# Mutating an antibody against a Methylotenera BolA protein

The target is a BolA family protein from Methylotenera: MLSAQQLETYITQNLACDYIKVLGDDGTHFEAVIVSPEFVGKTMIKQHQLVYAALGDRMRAEIHALSMRTLTPEAWLKLQGGN

The starting antibody Fv, with each chain numbered sequentially (H: and L: mark its heavy and light residues; target residues have no prefix): VH: EVQLQQSGPELVQPGASVKISCKTSGYTPTRDIMHWVKQSHGKSLEWIGGILLRNGGTSYKQSFKDKATLTVDKSSSTAYMELNSLTSEDSAVYYCATNNLEYWGQGTLVTVSA VL: DILLTQSPAILSVSPGERVSFSCRASQSVGKFLHWFQQRINGSPRLLIEYAKSLVSGIPSRFSGSGSGTDFTLTINSVESEDIADYYCQQTGSEPATFGSGTKLEIK

Predicted complex (target, then binder):
Amino acid sequence: MLSAQQLETYITQNLACDYIKVLGDDGTHFEAVIVSPEFVGKTMIKQHQLVYAALGDRMRAEIHALSMRTLTPEAWLKLQGGN
Amino acid sequence: EVQLQQSGPELVQPGASVKISCKTSGYTPTRDIMHWVKQSHGKSLEWIGGILLRNGGTSYKQSFKDKATLTVDKSSSTAYMELNSLTSEDSAVYYCATNNLEYWGQGTLVTVSA
Amino acid sequence: DILLTQSPAILSVSPGERVSFSCRASQSVGKFLHWFQQRINGSPRLLIEYAKSLVSGIPSRFSGSGSGTDFTLTINSVESEDIADYYCQQTGSEPATFGSGTKLEIK
């Protein structure tokens, strides 16, 4: 069974993350919050593509739905303060 | 295990400045975010600002932009918050905390005397 | 700014009782609601993140539920060490905000 921890491990092995949290109880539907400096200067679509690229082909085939909140480190700090 | 050790309590006069330190030990990733939080006596928590340990980038709550200055010394794994132009309204406990606020320092009491 | 209203301000219960803490947001924050415990003279301690996810090392008697605007923290059998203030925090909308807190007292 695919776990949220396995996804966190795979993503962090291939994408530099300042913070990551993957949620999911059923092994096929997941939600993620991912903070990475590699997202700087990229659109949300390209940020999501980086996450999918970090997942192996095996993992992509097993994930039916992955909802993502992708943030640069600067955006994550701004989220706290609203400036 | 990550531990955050803050500098000791401060008793200061109105108009003075104080600089609080927060040293991380144990696992100390260079990509972490350090947050600073204020708690006035008997009141809730209020986010002040945060700093990216990687590059020193900062963000502040609007009400603290002219009050607080955040810096980091990567070589000593120490983050700092300087509070300027202190008034009695600045008397509070100040905390540092990492990332999603999962690890907290012990707090630094700042008392601004009349 | 999103207002988090915690009610009641004080809960007084006997050991072993089930207790629930309420946090209501002025507008939807999705699942981006987190719970903290703060014992007297202690630092805040993250208990629950993303409404329901129990943080590693937190006793299983704690649980969280809700989404959108109405959230609940539950202790299924209160122990004396649970005497503390409890705060919710939302990170769903800028700026992130904390609730006013609920004090738990043991009779």

Every structure and outcome here is a computed prediction, not a measurement.

## Trial 1

Does L:K31R/L:E49Y/L:Y50M reduce predicted binding? Yes, sharply. In the parent sequence, L:Lys31 in CDR-L1 forms a salt bridge with Glu31, and framework L:Glu49 forms one with Lys21. L:Tyr50 in CDR-L2 hydrogen-bonds to Tyr19 and rests against Lys21, Leu23 and Val33. The variant has no reliable pose. Arginine keeps its positive charge, so losing the acid and the aromatic ring are likelier causes.

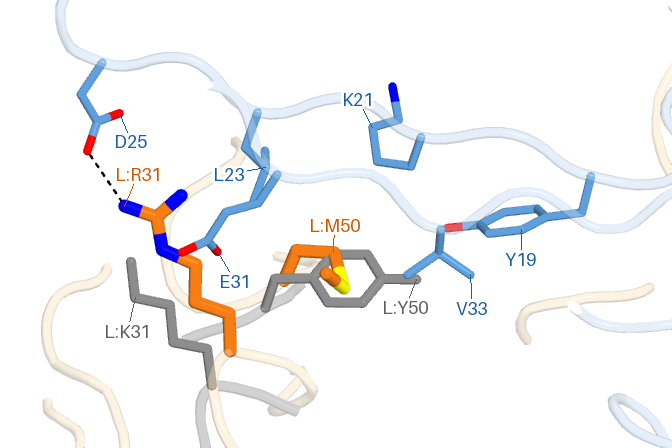
L:Y50M and L:K31R near Tyr19, Lys21, Leu23 and Glu31, with old side chains gray, new ones orange and target residues blue. In every panel, a dashed line is a polar contact in that particular model; some don't hold up in repeat predictions, and the text doesn't count them.

## Trial 2

If we introduced H:G50T/L:F32P/L:P95E, should we expect improvement? No, expect a decline. H:Gly50 in CDR-H2 grazes Leu77, L:Phe32 in CDR-L1 lies against Arg69, and L:Pro95 in CDR-L3 meets Gly81. Changing glycine and proline alters which backbone shapes are available and may distort these loops, but the variant's placement is too uncertain to tell.

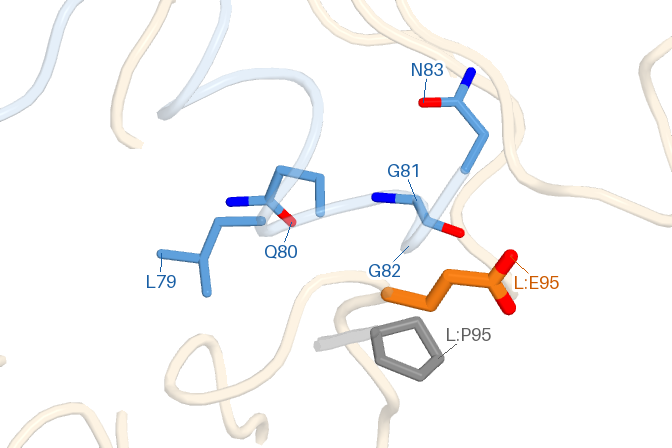
L:P95E overlaid on the parent's pose, near Gln80, Gly81 and Gly82.

## Trial 3

Does L:F32Y/L:E94L make the antibody bind better? No, predicted binding stays about the same. Tyrosine preserves the ring against Arg69. In CDR-L3, leucine keeps the glutamate's contact with Leu79 but loses Lys78, suggesting that the acid is dispensable.

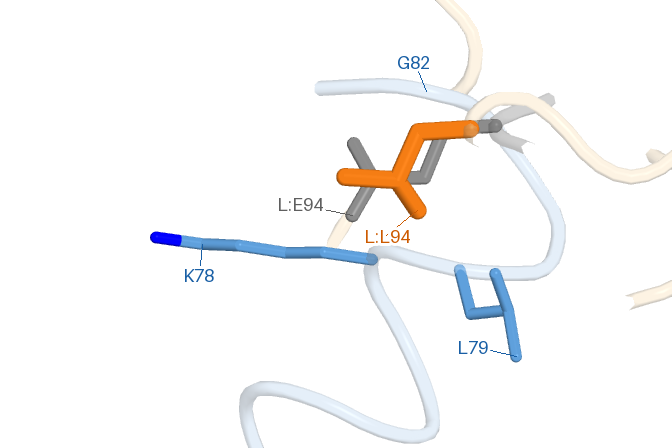
L:E94L beside Lys78, Leu79 and Gly82.

## Trial 4

Does H:G50I/H:R54L/H:T58A weaken modelled binding? Yes, greatly. These CDR-H2 mutations remove H:Arg54's salt bridge to Asp18 and change two residues that only brush Leu77. No dependable pose emerges. Isoleucine may crowd the space that glycine leaves, though its effect cannot be separated from the others.

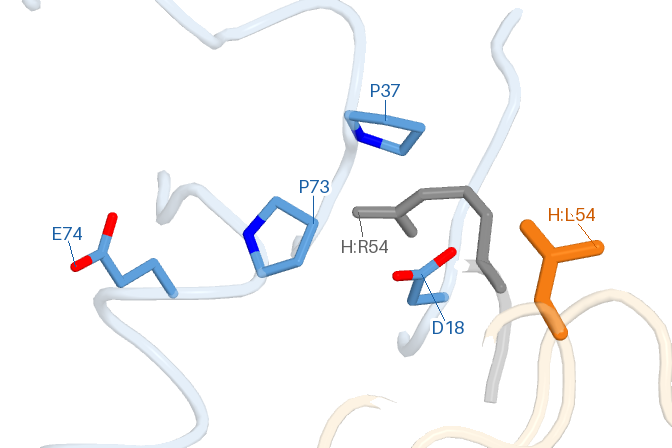
H:R54L with Asp18, Pro73 and Glu74.

## Trial 5

Should we expect H:I51L/H:L52G/H:N100W to improve the binder? No, a decline is predicted. In CDR-H2, H:Ile51 hardly reaches Leu77, but H:Leu52 covers Pro73, Glu74 and Leu77 on a target helix. H:Asn100 in CDR-H3 fits against Tyr19 and Trp76. The new pose is uncertain; stripping one hydrophobic contact while adding bulk at another plausibly spoils the fit.

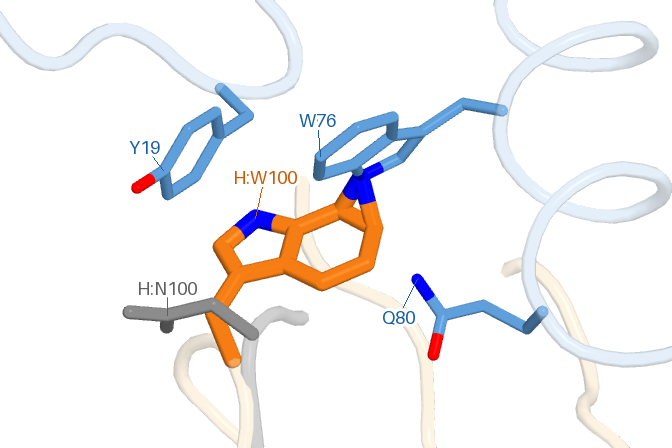
H:N100W near Tyr19, Trp76 and Gln80.

## Trial 6

Does H:G50N/H:N55D/L:E94F give tighter binding? No, predicted binding is far worse, with no trustworthy pose. Again H:Gly50 gains a side chain. Also in CDR-H2, H:Asn55 lightly touches Glu74, which might repel an aspartate. Phenylalanine puts a bulky ring where L:Glu94 met Lys78 and Leu79. Any of these could contribute.

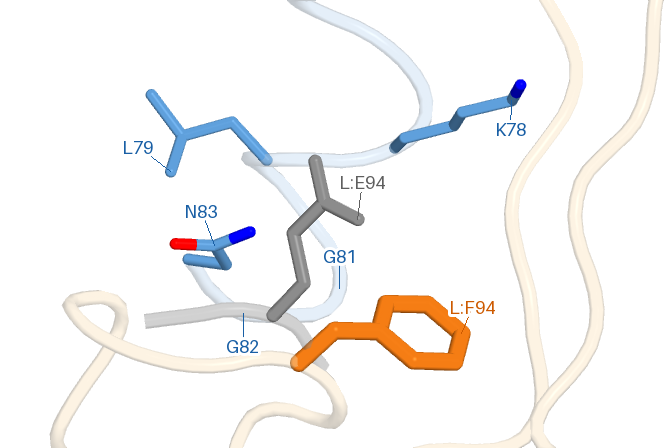
L:E94F near Lys78, Leu79 and Gly81.

## Trial 7

Does L:Y50D/L:T91V reduce computed binding? Yes, severely, and the model cannot place the variant with confidence. Small, charged aspartate is a poor substitute for a ring covering Leu23 and Val33. L:Thr91 in CDR-L3 has a backbone hydrogen bond with Arg69, which valine could in principle keep, so suspicion falls mainly on the tyrosine's loss.

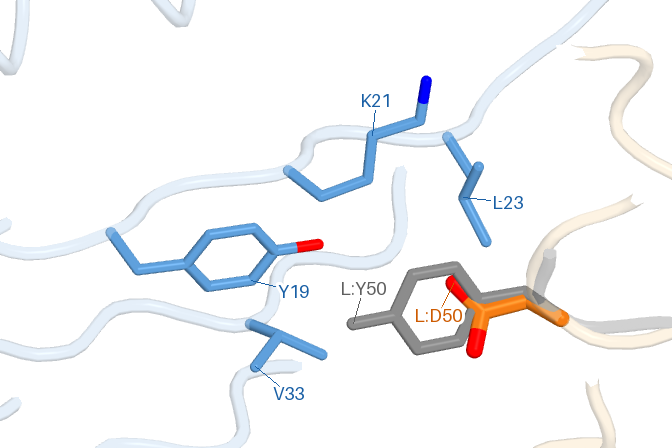
L:Y50D overlaid on the parent's pose, near Tyr19, Lys21, Leu23 and Val33.

## Trial 8

If we introduced H:G50I/H:S59L/L:K31H, should we expect a gain? No, expect a steep decline. H:Ser59 in CDR-H2 touches Leu77 and hydrogen-bonds to Asn83, and leucine lacks its hydroxyl. Mostly neutral histidine is unlikely to preserve the Glu31 salt bridge. The pose is unresolved, as in every trial that has enlarged H:Gly50, always alongside other mutations.

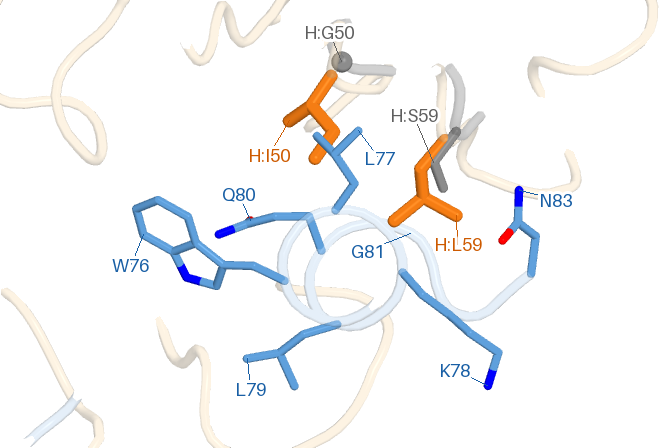
H:S59L and H:G50I overlaid on the parent's pose, near Leu77, Gln80 and Asn83.

## Trial 9

Does H:I51V/H:R54S/H:N99S make binding stronger? No, the prediction is essentially unchanged. Valine skims Leu77 as isoleucine did. H:Ser54 gives up the Asp18 salt bridge, H:Ser99 in CDR-H3 loses the contact with Trp76, and L:Gln89 no longer hydrogen-bonds to Gln80. Either these contacts matter little or opposing effects cancel.

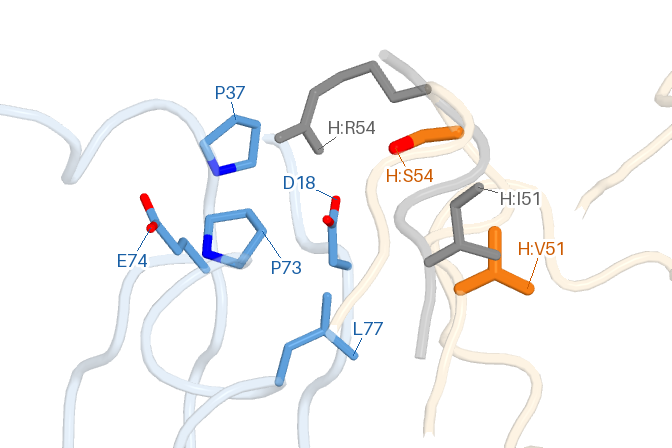
H:R54S and H:I51V with Asp18, Glu74 and Leu77.

## Trial 10

Does H:R54S alone reduce predicted binding? No, it increases it, and this variant becomes the parent sequence. The Asp18 salt bridge and L:Gln89's bond to Gln80 both disappear, so the contacts do not explain the gain. Perhaps holding a long, flexible arginine in place costs more than its bridge repays. The other two mutations in trial 9 apparently offset this benefit.

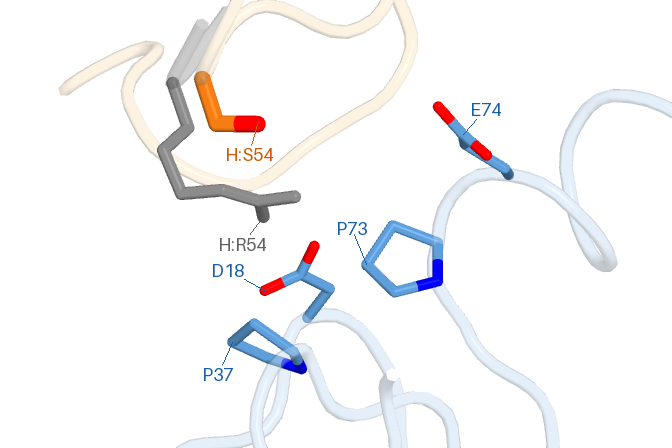
H:R54S with Asp18, Pro73 and Glu74.

## Trial 11

Should we expect improvement from H:N99G? No, expect no meaningful change. In the current parent sequence, H:Asn99 has no persistent target contact, and neither does glycine. Elsewhere, H:Arg31 reaches Pro37 and L:Gly92 gains a backbone hydrogen bond with Arg69, without evident benefit. The asparagine stays.

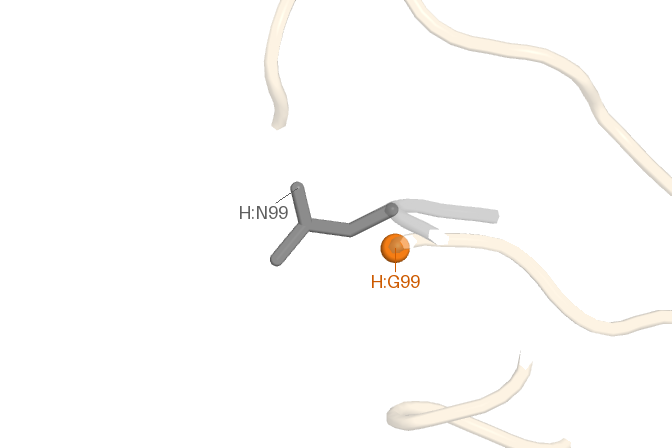
H:N99G, with no target residue close enough to draw.

## Trial 12

Does H:I51V/L:F32L help the antibody bind? No, it is predicted to bind worse. Valine again just brushes Leu77, but L:Leu32 scarcely reaches Arg69, and L:Glu94 loses contact with Lys78. An aromatic face suits arginine's flat, charged group, so the missing ring may matter, although valine could share the blame.

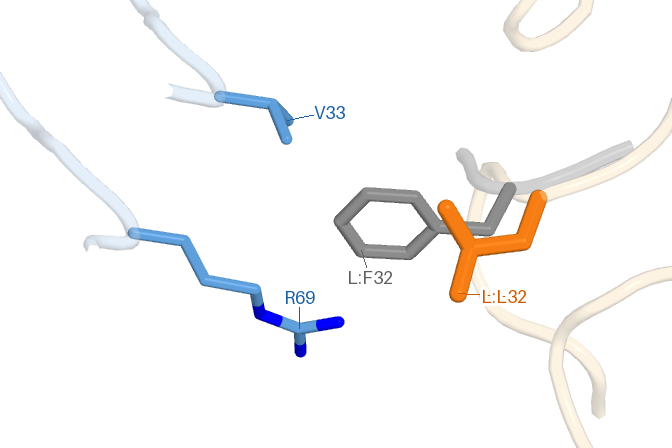
L:F32L near Val33 and Arg69.

## Trial 13

Does H:D32N/H:I33L/H:G57K lower predicted binding? No, it raises it, and all three mutations enter the parent sequence. In CDR-H1, H:Asp32 only grazed Trp76, whereas H:Asn32 nestles against Asp18 and hydrogen-bonds to it. H:Leu33 keeps isoleucine's contacts with Trp76 and Leu77. In CDR-H2, H:Lys57 reaches Glu74, where glycine merely skimmed Leu77.

Elsewhere, H:Asn99 regains Trp76 and bonds to Asp18's backbone, while L:Glu49 trades packing against Lys21 for a hydrogen bond to Tyr19. Removing an acid and adding a base plausibly suits this acidic patch, but the credit belongs to the set.

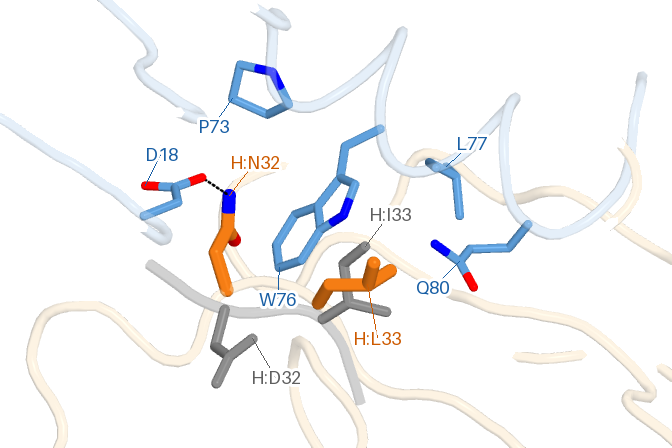
H:I33L and H:D32N near Asp18, Trp76 and Leu77.

## Trial 14

If we introduced H:P29S/L:E94A, should we expect improvement? Yes, improvement is predicted, and both mutations join the parent sequence. H:Pro29 in CDR-H1 has no lasting target contact, nor does serine. L:Glu94 lay against Leu79 and Gly82, whereas alanine only skims Lys78 through Gly82. L:Lys31 also loses packing against Glu31, and L:Ala96 against Gln80. These losses leave the gain unexplained; a relaxed loop or one less charge to shield from water might contribute.

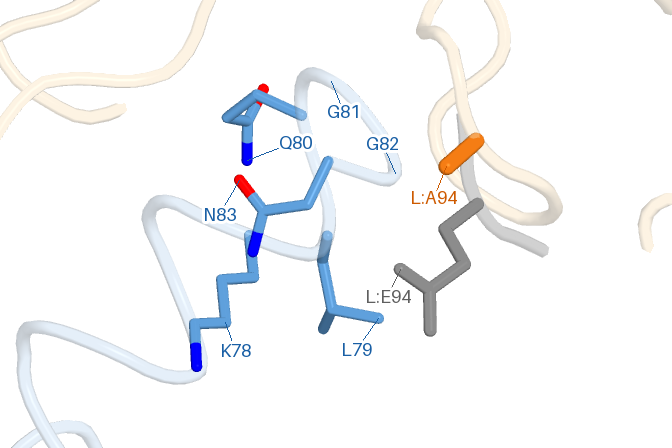
L:E94A beside the target stretch from Lys78 to Asn83.

## Trial 15

Does H:S59T make the antibody bind better? No, predicted binding is far worse. Threonine keeps the Leu77 contact and the Asn83 hydrogen bond, and adds Gly81. However, H:Leu33 shifts from Leu77 to Gln80, and L:Glu49 loses its bond to Tyr19. One extra methyl group may be enough to nudge the partners out of register.

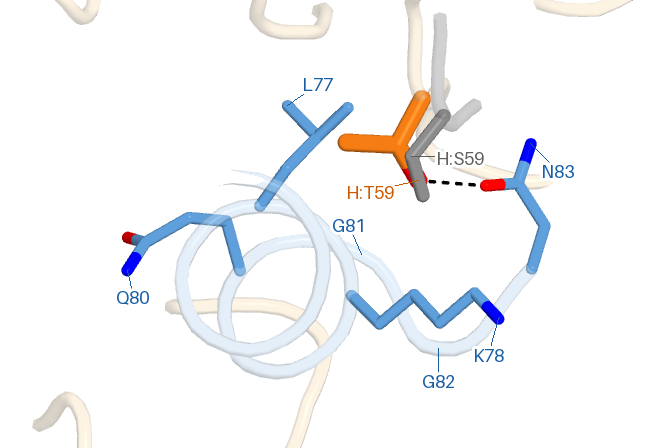
H:S59T near Leu77, Gly81 and Asn83.

## Trial 16

Does H:N99W/L:F32Y reduce modelled binding? Yes, markedly. Tryptophan forfeits asparagine's hydrogen bond to the Asp18 backbone and hardly touches Trp76. L:Tyr32 lies against Arg69, which phenylalanine only grazes in this parent sequence. Because L:F32Y was tolerated in trial 3, tryptophan is the likelier cause, though the background differs.

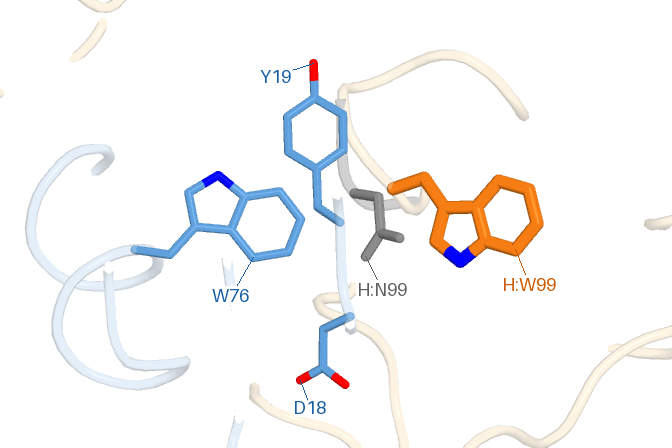
H:N99W near Asp18, Tyr19 and Trp76.

## The resulting design

The best design comes from trial 14 and carries H:P29S/H:D32N/H:I33L/H:R54S/H:G57K/L:E94A. It is predicted to bind far better than the start, with a confidently modelled interface.

Its sequence is: VH: EVQLQQSGPELVQPGASVKISCKTSGYTSTRNLMHWVKQSHGKSLEWIGGILLSNGKTSYKQSFKDKATLTVDKSSSTAYMELNSLTSEDSAVYYCATNNLEYWGQGTLVTVSA VL: DILLTQSPAILSVSPGERVSFSCRASQSVGKFLHWFQQRINGSPRLLIEYAKSLVSGIPSRFSGSGSGTDFTLTINSVESEDIADYYCQQTGSAPATFGSGTKLEIK

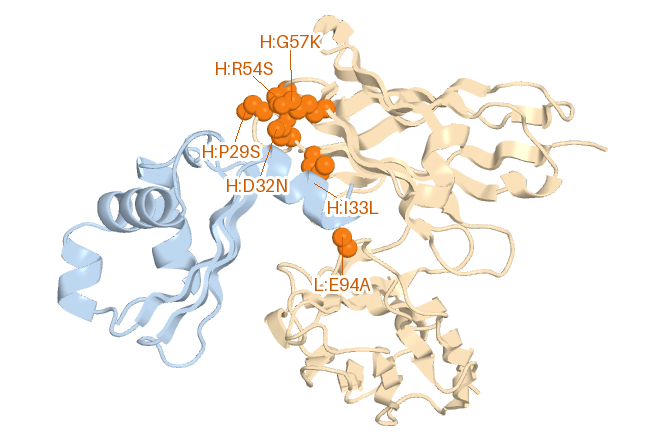
The final complex, with the target pale blue, the binder pale orange and side chains that differ from the start as orange spheres.

What does this target want from a binder? Along the helix from Pro73 to Gly81, the predictions favor hydrophobic and ring-bearing side chains: H:Leu33, H:His35, H:Trp47, H:Leu52 and L:Pro95. L:Ala96 adds a backbone hydrogen bond to Gln80. On the strands, they favor aromatic L:Tyr50 over Tyr19, Leu23 and Val33, and probably a ring at L:32 near Arg69.

Around these patches, the favored design matches charges, pairing H:Lys57 with Glu74, L:Lys31 with Glu31 and L:Glu49 with Lys21. Near Asp18 and Tyr19 it uses neutral asparagines at H:32, H:99 and H:100, and it prefers serine to arginine at H:54 despite the lost salt bridge.

The predictions favor small residues at H:50, H:59 and L:94, and argue against tryptophan at H:99 or H:100 and against replacing L:Tyr50 or H:Leu52. Most of these preferences rest on combined mutations. The clearest warning is at H:59, where even threonine in place of serine brings a large predicted loss.